The target is a bacterial GYD domain-containing protein.

Target sequence: MKVVTIGSYSQAGLAALADATYEQRRAAMDELYSACGGKIIDYFFCDGDADFIAIAEVPSREVNKGMLNNALATGATVNLRSWYEIDLSAVTESQRKARDTFKPITE

Starting minibinder sequence: SREGVDLLRELGFDVPEEEADEIDRKARRVVERQRAKGRSEEDVRAILKAVAEFMMPGAKRRAQ

Here is the predicted structure of the unmutated complex.
Amino acid sequence: MKVVTIGSYSQAGLAALADATYEQRRAAMDELYSACGGKIIDYFFCDGDADFIAIAEVPSREVNKGMLNNALATGATVNLRSWYEIDLSAVTESQRKARDTFKPITE
Amino acid sequence: SREGVDLLRELGFDVPEEEADEIDRKARRVVERQRAKGRSEEDVRAILKAVAEFMMPGAKRRAQ
């Protein structure tokens, strides 16, 4: 399943970042995701409410959550959040059911 | 020989002896894959350091 994860470095993580190149950090992310049966689709650093964004495939929500919990527990990162791919057709089917249940159809 | 554990300790990580064999296998796998991709030894060390910072169970106890 596809997932977007957004995160920030802690103070210690920022200090460790000073000597890094993008290629080194991307290769490390490839290693981390592969070890859990996942795969990085894209990874980049950004300016804003977060320091980096990872777009990946993971086997399950539970695998991704375990990876995030462990990354948070080391103290290198903070504020890790994930958005999981959702089936739009299933969502709109439910939306239509809710809409149609409300309106009496006798008209 | 525990080349992976030796590298982690050189990079500043404390590796408990109880977990050293498992951590060594994981670290060596990272090192071997990156060497096979043609990475320099400097890059291999930096990549292993970054992986350990994020997530080798039992490898992390020292703050930078």

All structures and effects on binding described here are computational predictions, not measurements.

What happens when the starting binder takes p.Arg33Lys, p.Ile47Thr and p.Met55Phe together? The predicted effect is strongly negative. In the starting design, Arg33 forms a salt bridge with target Glu31, Ile47 rests against target Gln24, Ala27 and Ala28, and Met55 meets target Leu32. The variant cannot be placed reliably on the target, so its contacts are unknown, and no single change can be blamed. The starting design remains the parent, the best design so far and the basis of the next trial.

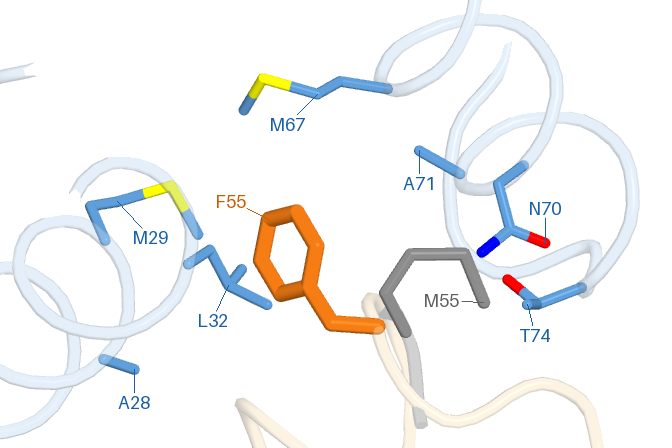
Binder p.Met55Phe, overlaid on the parent's pose near target Leu32, Asn70 and Thr74, with the old side chain gray, the new one orange and target residues blue. Dashes in these pictures mark polar contacts in a single prediction; the text follows the consensus of the predictions, so the two can differ.

How does p.Val30Ala, in the binder's second helix, fare alone? Its predicted effect is negative, and the parent stays. Val30 lies against target Glu31, whereas the alanine variant has no dependable placement. Valine's extra methyl groups may supply useful contact with the nonpolar stem of the glutamate.

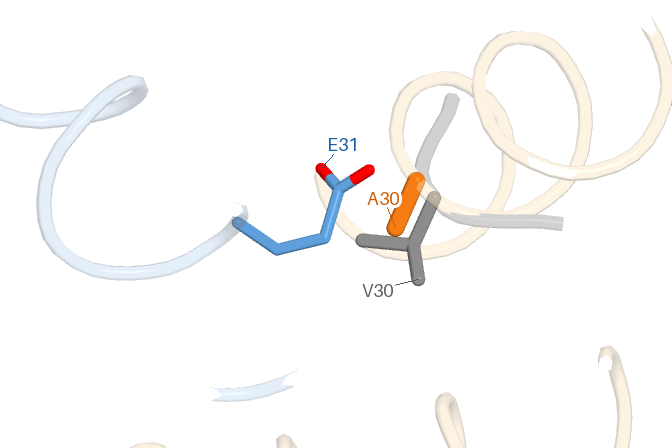
Binder p.Val30Ala beside target Glu31.

What do p.Asp43Ser, p.Phe54Thr and p.Met55Gln do in the binder's third helix? They have a large negative predicted effect and are dropped. The parent's Asp43 hydrogen-bonds to target Gln24, Phe54 sits among target Tyr9, Met29, Leu32 and Thr77, and Met55 also touches that leucine. Putting polar side chains against this largely hydrophobic patch is a plausible cost, but the variant's position is too uncertain to confirm it.

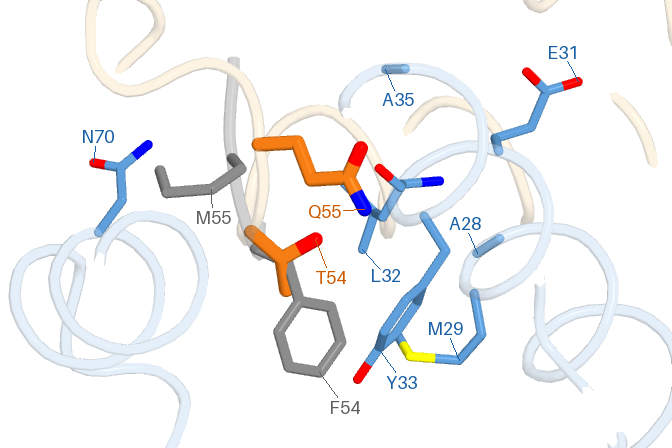
Binder p.Phe54Thr and p.Met55Gln, overlaid on the parent's pose near target Met29, Leu32 and Asn70.

What if p.Met55Gly is the only change? The predicted effect is strongly positive, and this variant becomes the parent. At the end of the third helix, Gly55 trades methionine's contact with target Leu32 for a backbone hydrogen bond with target Asn70. Binder Phe54 leaves target Leu32 and meets target Arg25, binder Pro57 reaches target Ala73, and binder Arg29 gains a salt bridge with target Glu31. Removing the side chain seems to let the binder settle differently, with consequences well beyond the changed position.

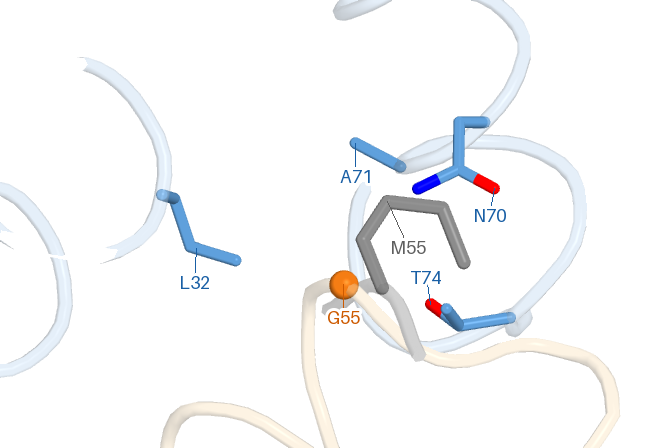
Binder p.Met55Gly with target Leu32, Asn70, Ala71 and Thr74.

How does this parent respond to p.Ala50Ser, p.Glu53Asn and p.Ala59Val? The trial has a positive predicted effect, and all three changes carry forward. In the third helix, Ala50 only grazes target Arg25 and Ala28, while Ser50 hydrogen-bonds to that arginine. Asn53 lies against target Ala16, replacing Glu53's backbone hydrogen bond with target Thr74. Loop position 59 has no lasting target contact either way. Elsewhere, binder Arg29 gains contact with target Ala35, and binder Phe54 exchanges target Thr77 for Ala16. A small polar residue should suit the arginine, but the serine's share of the gain is not isolated.

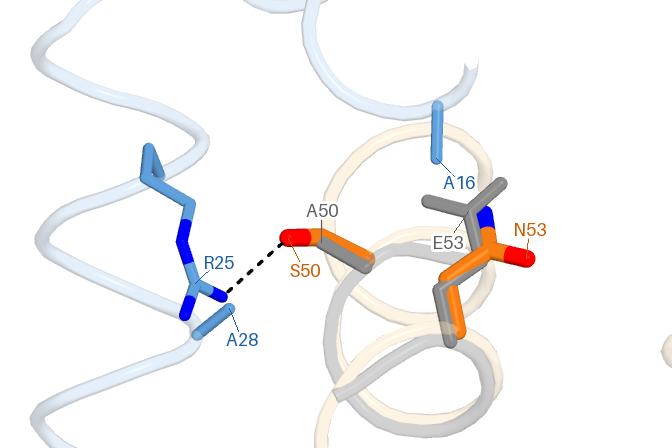
Binder p.Glu53Asn and p.Ala50Ser with target Ala16, Arg25 and Ala28.

What comes of p.Lys26Gln in the binder's second helix? The predicted effect is about neutral, so the parent is kept. Neither lysine nor glutamine holds a contact with the target here, which may be why removing the charge matters little.

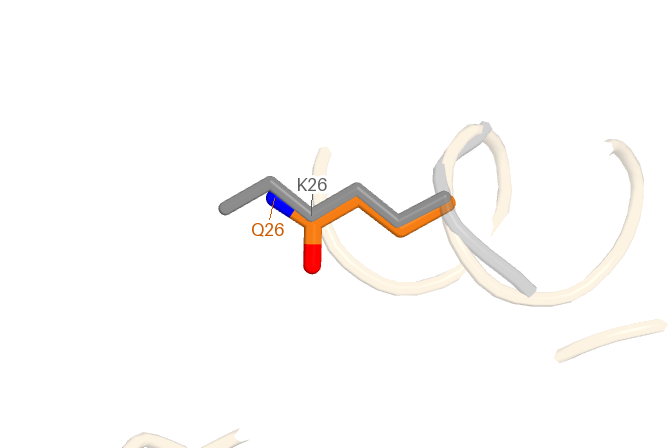
Binder p.Lys26Gln, with no target residue near enough to draw.

Where do p.Arg29Trp, p.Asn53Ile and p.Met56Ile take the design? Their combined predicted effect is negative, and none is kept. In the second helix, Arg29 makes a salt bridge with target Glu31, hydrogen-bonds to target Ser34 and touches target Ala35. Tryptophan covers the same residues without the polar bonds, and binder Arg33 also loses its hydrogen bond to that serine. Ile53 stays against target Ala16 and adds a backbone hydrogen bond with target Thr74, which loop residue 56 only brushes before and after. The lost polar bonds are a likely, though unproven, cause.

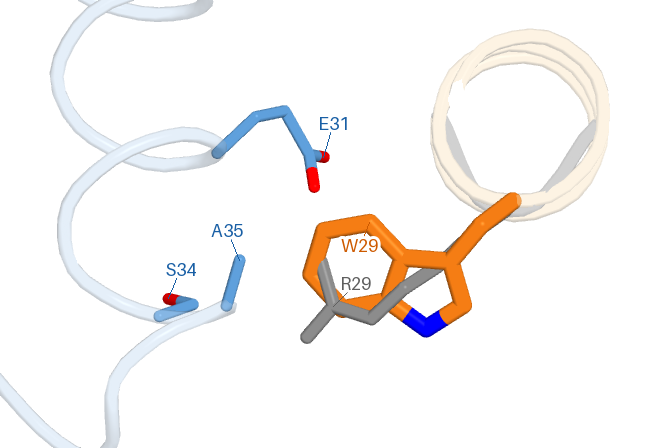
Binder p.Arg29Trp with target Glu31, Ser34 and Ala35.

What happens when p.Lys26Gln is combined with the loop changes p.Gly58Ala and p.Arg61Pro? The predicted effect is positive, and all three enter the parent. None of these binder positions touches the target consistently, before or after, so contacts do not explain the result. Because p.Lys26Gln alone is about neutral, the loop changes probably matter. Alanine and proline allow fewer backbone shapes than the residues they replace and might steady the loop.

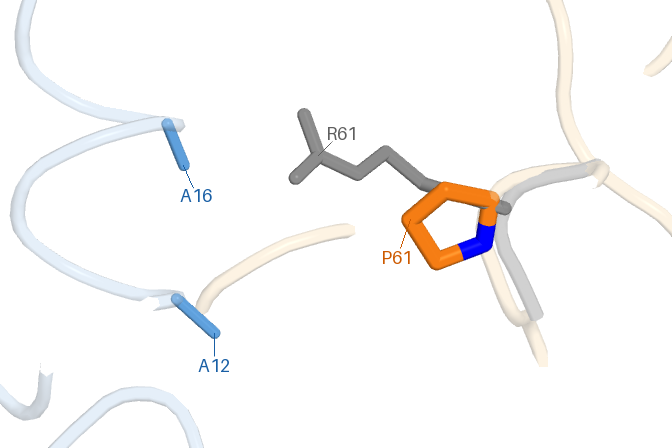
Binder p.Arg61Pro with target Ala12 and Ala16.

How do p.Ile47Thr, p.Ser50Phe and p.Pro57Ala fare together? A strongly negative predicted effect leaves the parent in place. Thr47 keeps isoleucine's contacts with target Ala27 and Ala28 but misses target Gln24. Phe50 gives up the hydrogen bond to target Arg25 and leans on target Ala20 and Gln24. In the loop, Ala57 retains target Ala73 and Thr74 but loses proline's contact with target Asn70. Any of these losses could matter, and a new salt bridge from binder Lys37 to target Glu31 does not rescue the variant.

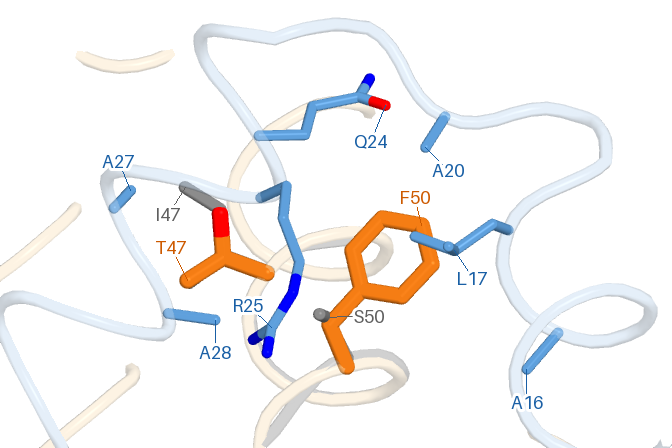
Binder p.Ile47Thr and p.Ser50Phe with target Ala20, Gln24, Arg25, Ala27 and Ala28.

What follows from p.Val30Glu, p.Arg33Leu and p.Phe54Leu? The predicted effect is negative by a wide margin, and the changes are discarded. In the parent, Val30 and Arg33 both touch target Glu31, with the arginine forming a salt bridge to it and a hydrogen bond to target Ser34. Binder Phe54 nestles among target Tyr9, Gly13, Ala16, Arg25 and Ala76. The variant has no trustworthy placement, but adding an acid and removing a base beside target Glu31 could well cause repulsion.

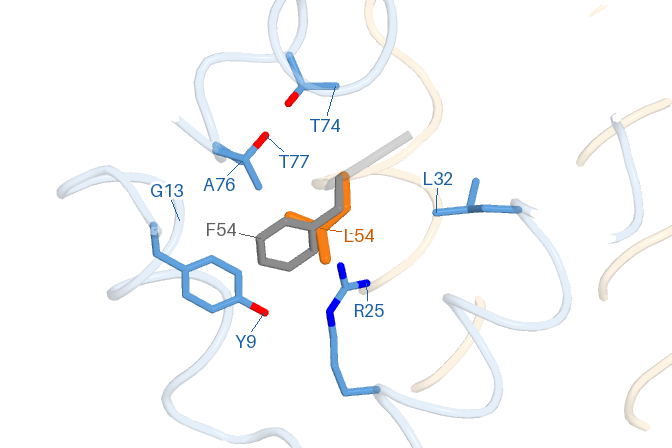
Binder p.Phe54Leu, overlaid on the parent's pose near target Tyr9, Gly13, Arg25 and Ala76.

What about p.Val30Asn, p.Arg33His and p.Val51Asp? This trial gives a large negative predicted effect, so the parent stands. The changes affect Val30's contact with target Glu31, Arg33's bonds to target Glu31 and Ser34, and Val51's contact with target Ala28. How the variant would sit is unresolved. Histidine is shorter than arginine and mostly uncharged, and aspartate is costly to bury against an alanine, so several changes may contribute.

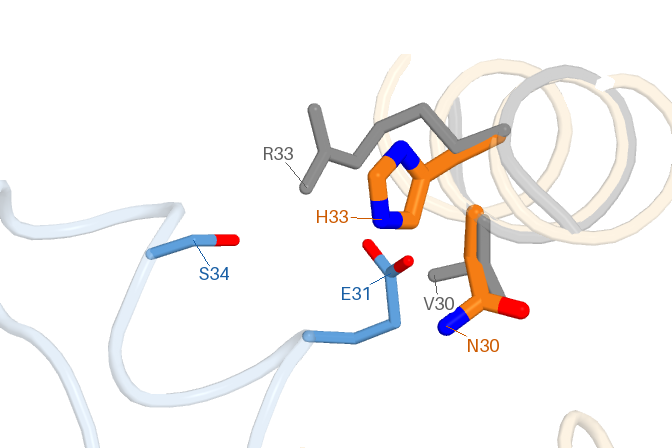
Binder p.Arg33His and p.Val30Asn, overlaid on the parent's pose near target Glu31 and Ser34.

What does p.Val30Lys do by itself? Its predicted effect is strongly negative, and valine stays. Since Val30 touches target Glu31, lysine might seem to offer a salt bridge, yet no reliable complex emerges. Binder Arg29 and Arg33 already pair with that glutamate, and another long, charged side chain may crowd them. Together with the alanine trial, this suggests that the position needs compact nonpolar bulk.

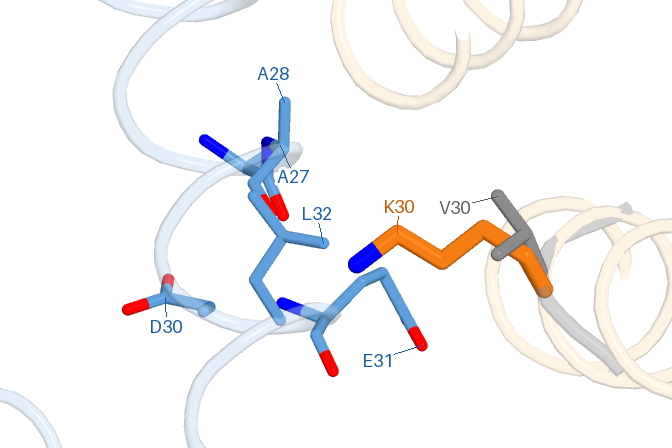
Binder p.Val30Lys, overlaid on the parent's pose near target Ala27, Ala28 and Glu31.

How does the binder take p.Val30His, p.Phe54Leu and p.Met56Leu? The set has a strongly negative predicted effect and is not adopted. His30 keeps the contact with target Glu31 and adds a hydrogen bond to it. Leu54, however, only skims the site that phenylalanine fills, including target Tyr9, Arg25 and Ala76. Position 56 still just brushes target Thr74. Binder Arg29 loses its hold on target Ser34 and Ala35, and binder Asn53 parts from target Ala16. A loose fit at position 54 is a reasonable suspect, though it is not tested separately here.

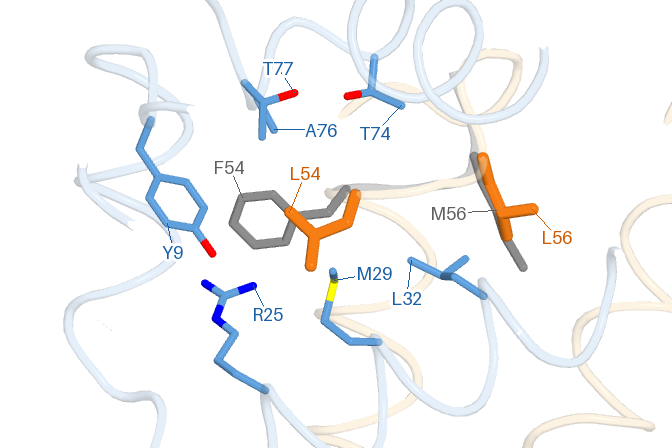
Binder p.Phe54Leu and p.Met56Leu with target Tyr9, Arg25, Thr74 and Ala76.

What is the result of p.Phe54Tyr alone? The predicted effect is essentially neutral, and the parent keeps phenylalanine. Tyrosine preserves the ring's contacts with target Tyr9, Gly13, Arg25 and Ala76, loses target Ala16, and hydrogen-bonds to the backbone of target Gly13 and Leu17. The aromatic ring appears to be what counts. The added bonds may only repay the cost of taking a hydroxyl group out of water.

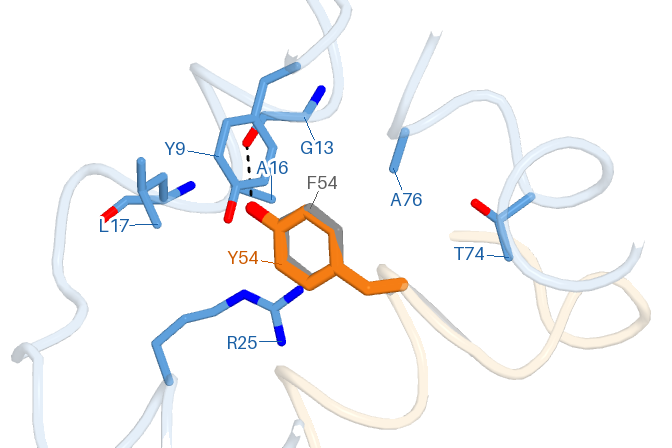
Binder p.Phe54Tyr with target Tyr9, Gly13, Leu17, Arg25 and Ala76.

What does p.Gly55Leu do at the end of the binder's third helix? Here the predicted effect is negative, and glycine is retained. Leucine keeps the backbone hydrogen bond with target Asn70 and adds contact with target Leu32, the residue methionine touches in the starting design. The hydrogen bond alone therefore seems insufficient to explain glycine's advantage. Its small size or backbone freedom may be worth more than the extra hydrophobic contact.

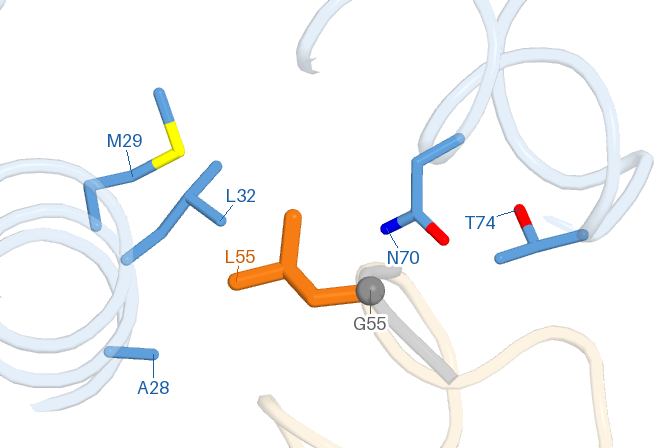
Binder p.Gly55Leu with target Leu32, Asn70 and Thr74.

How does p.Phe54Asn compare with the parent? It has a negative predicted effect and is set aside. Asparagine still reaches target Arg25 but gives up the ring's contacts with target Tyr9, Gly13, Ala16 and Ala76. Binder Asn53 also loses target Ala16, and binder Arg29 loses its hydrogen bond to target Ser34. A small polar side chain probably leaves the site underfilled, loosening other parts of the interface as well.

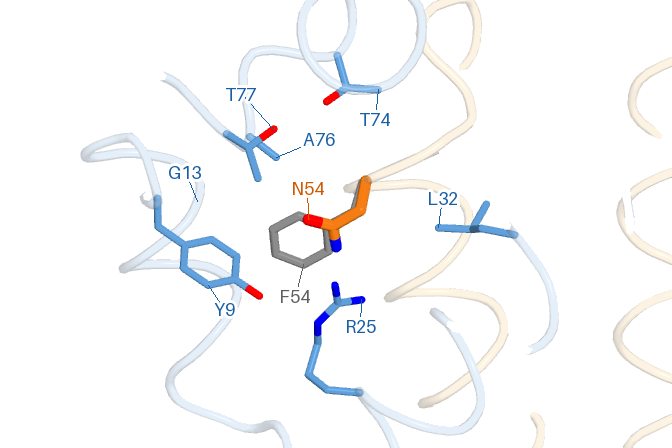
Binder p.Phe54Asn with target Tyr9, Gly13, Arg25 and Ala76.

What happens with p.Lys37His, p.Arg39Val and p.Asn53His? The predicted effect comes out negative, leaving the parent unchanged. Lys37 in the second helix lightly touches target Glu31, and Arg39 in the following loop grazes target Ala27. Neither replacement maintains a target contact, while His53 meets target Ala16 as asparagine does. These small differences explain little, although removing basic residues near an acidic part of the target may play a role.

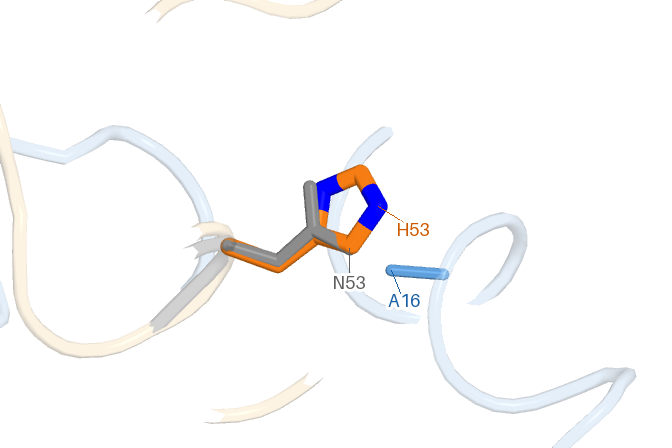
Binder p.Asn53His beside target Ala16.

What do p.Asp43His, p.Ile47Thr and p.Val51Phe bring to the binder's third helix? Together their predicted effect is negative, and they are not carried forward. His43 loses aspartate's hydrogen bond to target Gln24, making only glancing contacts. Thr47 also lets go of that glutamine while keeping target Ala27 and Ala28. Phe51 meets target Glu31 and Leu32 in place of Ala28, and binder Lys37 gains a salt bridge with target Glu31. The reduced contact with target Gln24 or the added bulk at binder position 51 could be responsible.

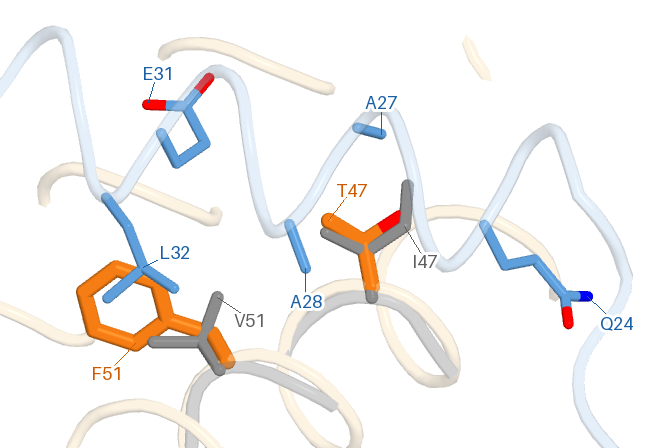
Binder p.Ile47Thr and p.Val51Phe with target Gln24, Ala27, Ala28, Glu31 and Leu32.

The best design overall carries p.Lys26Gln, p.Ala50Ser, p.Glu53Asn, p.Met55Gly, p.Gly58Ala, p.Ala59Val and p.Arg61Pro. Relative to the start, their predicted effect is strongly positive, and the interface is modelled with confidence.

Final sequence: SREGVDLLRELGFDVPEEEADEIDRQARRVVERQRAKGRSEEDVRAILKSVANFGMPAVKPRAQ

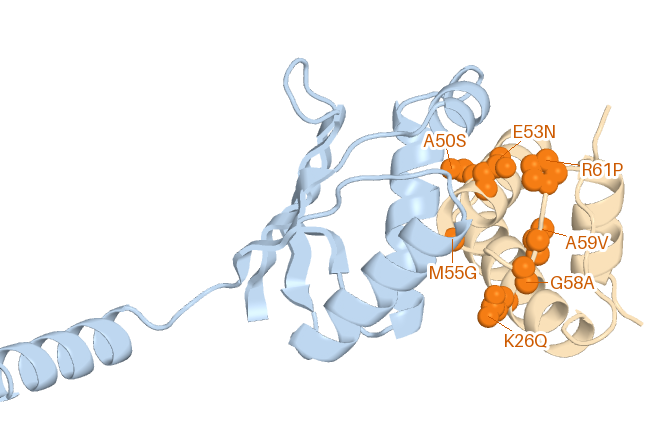
The whole final complex, with the target pale blue, the binder pale orange and side chains that differ from the start as orange spheres.

Against this target, the predictions favor an aromatic ring at binder position 54, either phenylalanine or tyrosine, among target Tyr9, Gly13, Arg25 and Ala76. Beside it they favor Gly55, with its backbone hydrogen bond to target Asn70, and in the second helix they favor compact, nonpolar Val30 against target Glu31. Single changes support each of these choices.

Support for the rest comes from combined changes and modelled contacts. Binder Arg29 and Arg33 offer charge and hydrogen bonds to target Glu31 and Ser34, with binder Gln34 also bonding to the glutamate. Along the third helix, polar Asp43 and Ser50 bond to target Gln24 and Arg25 respectively, while nonpolar Ala46, Ile47 and Val51 cover target Gln24, Ala27 and Ala28. Binder Asn53 meets target Ala16, and binder Pro57 lies against target Asn70, Ala73 and Thr74.

The predictions argue against shrinking or charging binder position 30, removing the ring at 54, putting a bulky side chain at 55 and, less directly, replacing the arginines that face target Glu31. They do not reliably reward an added contact or hydrogen bond, so each change is best judged by how the whole interface responds.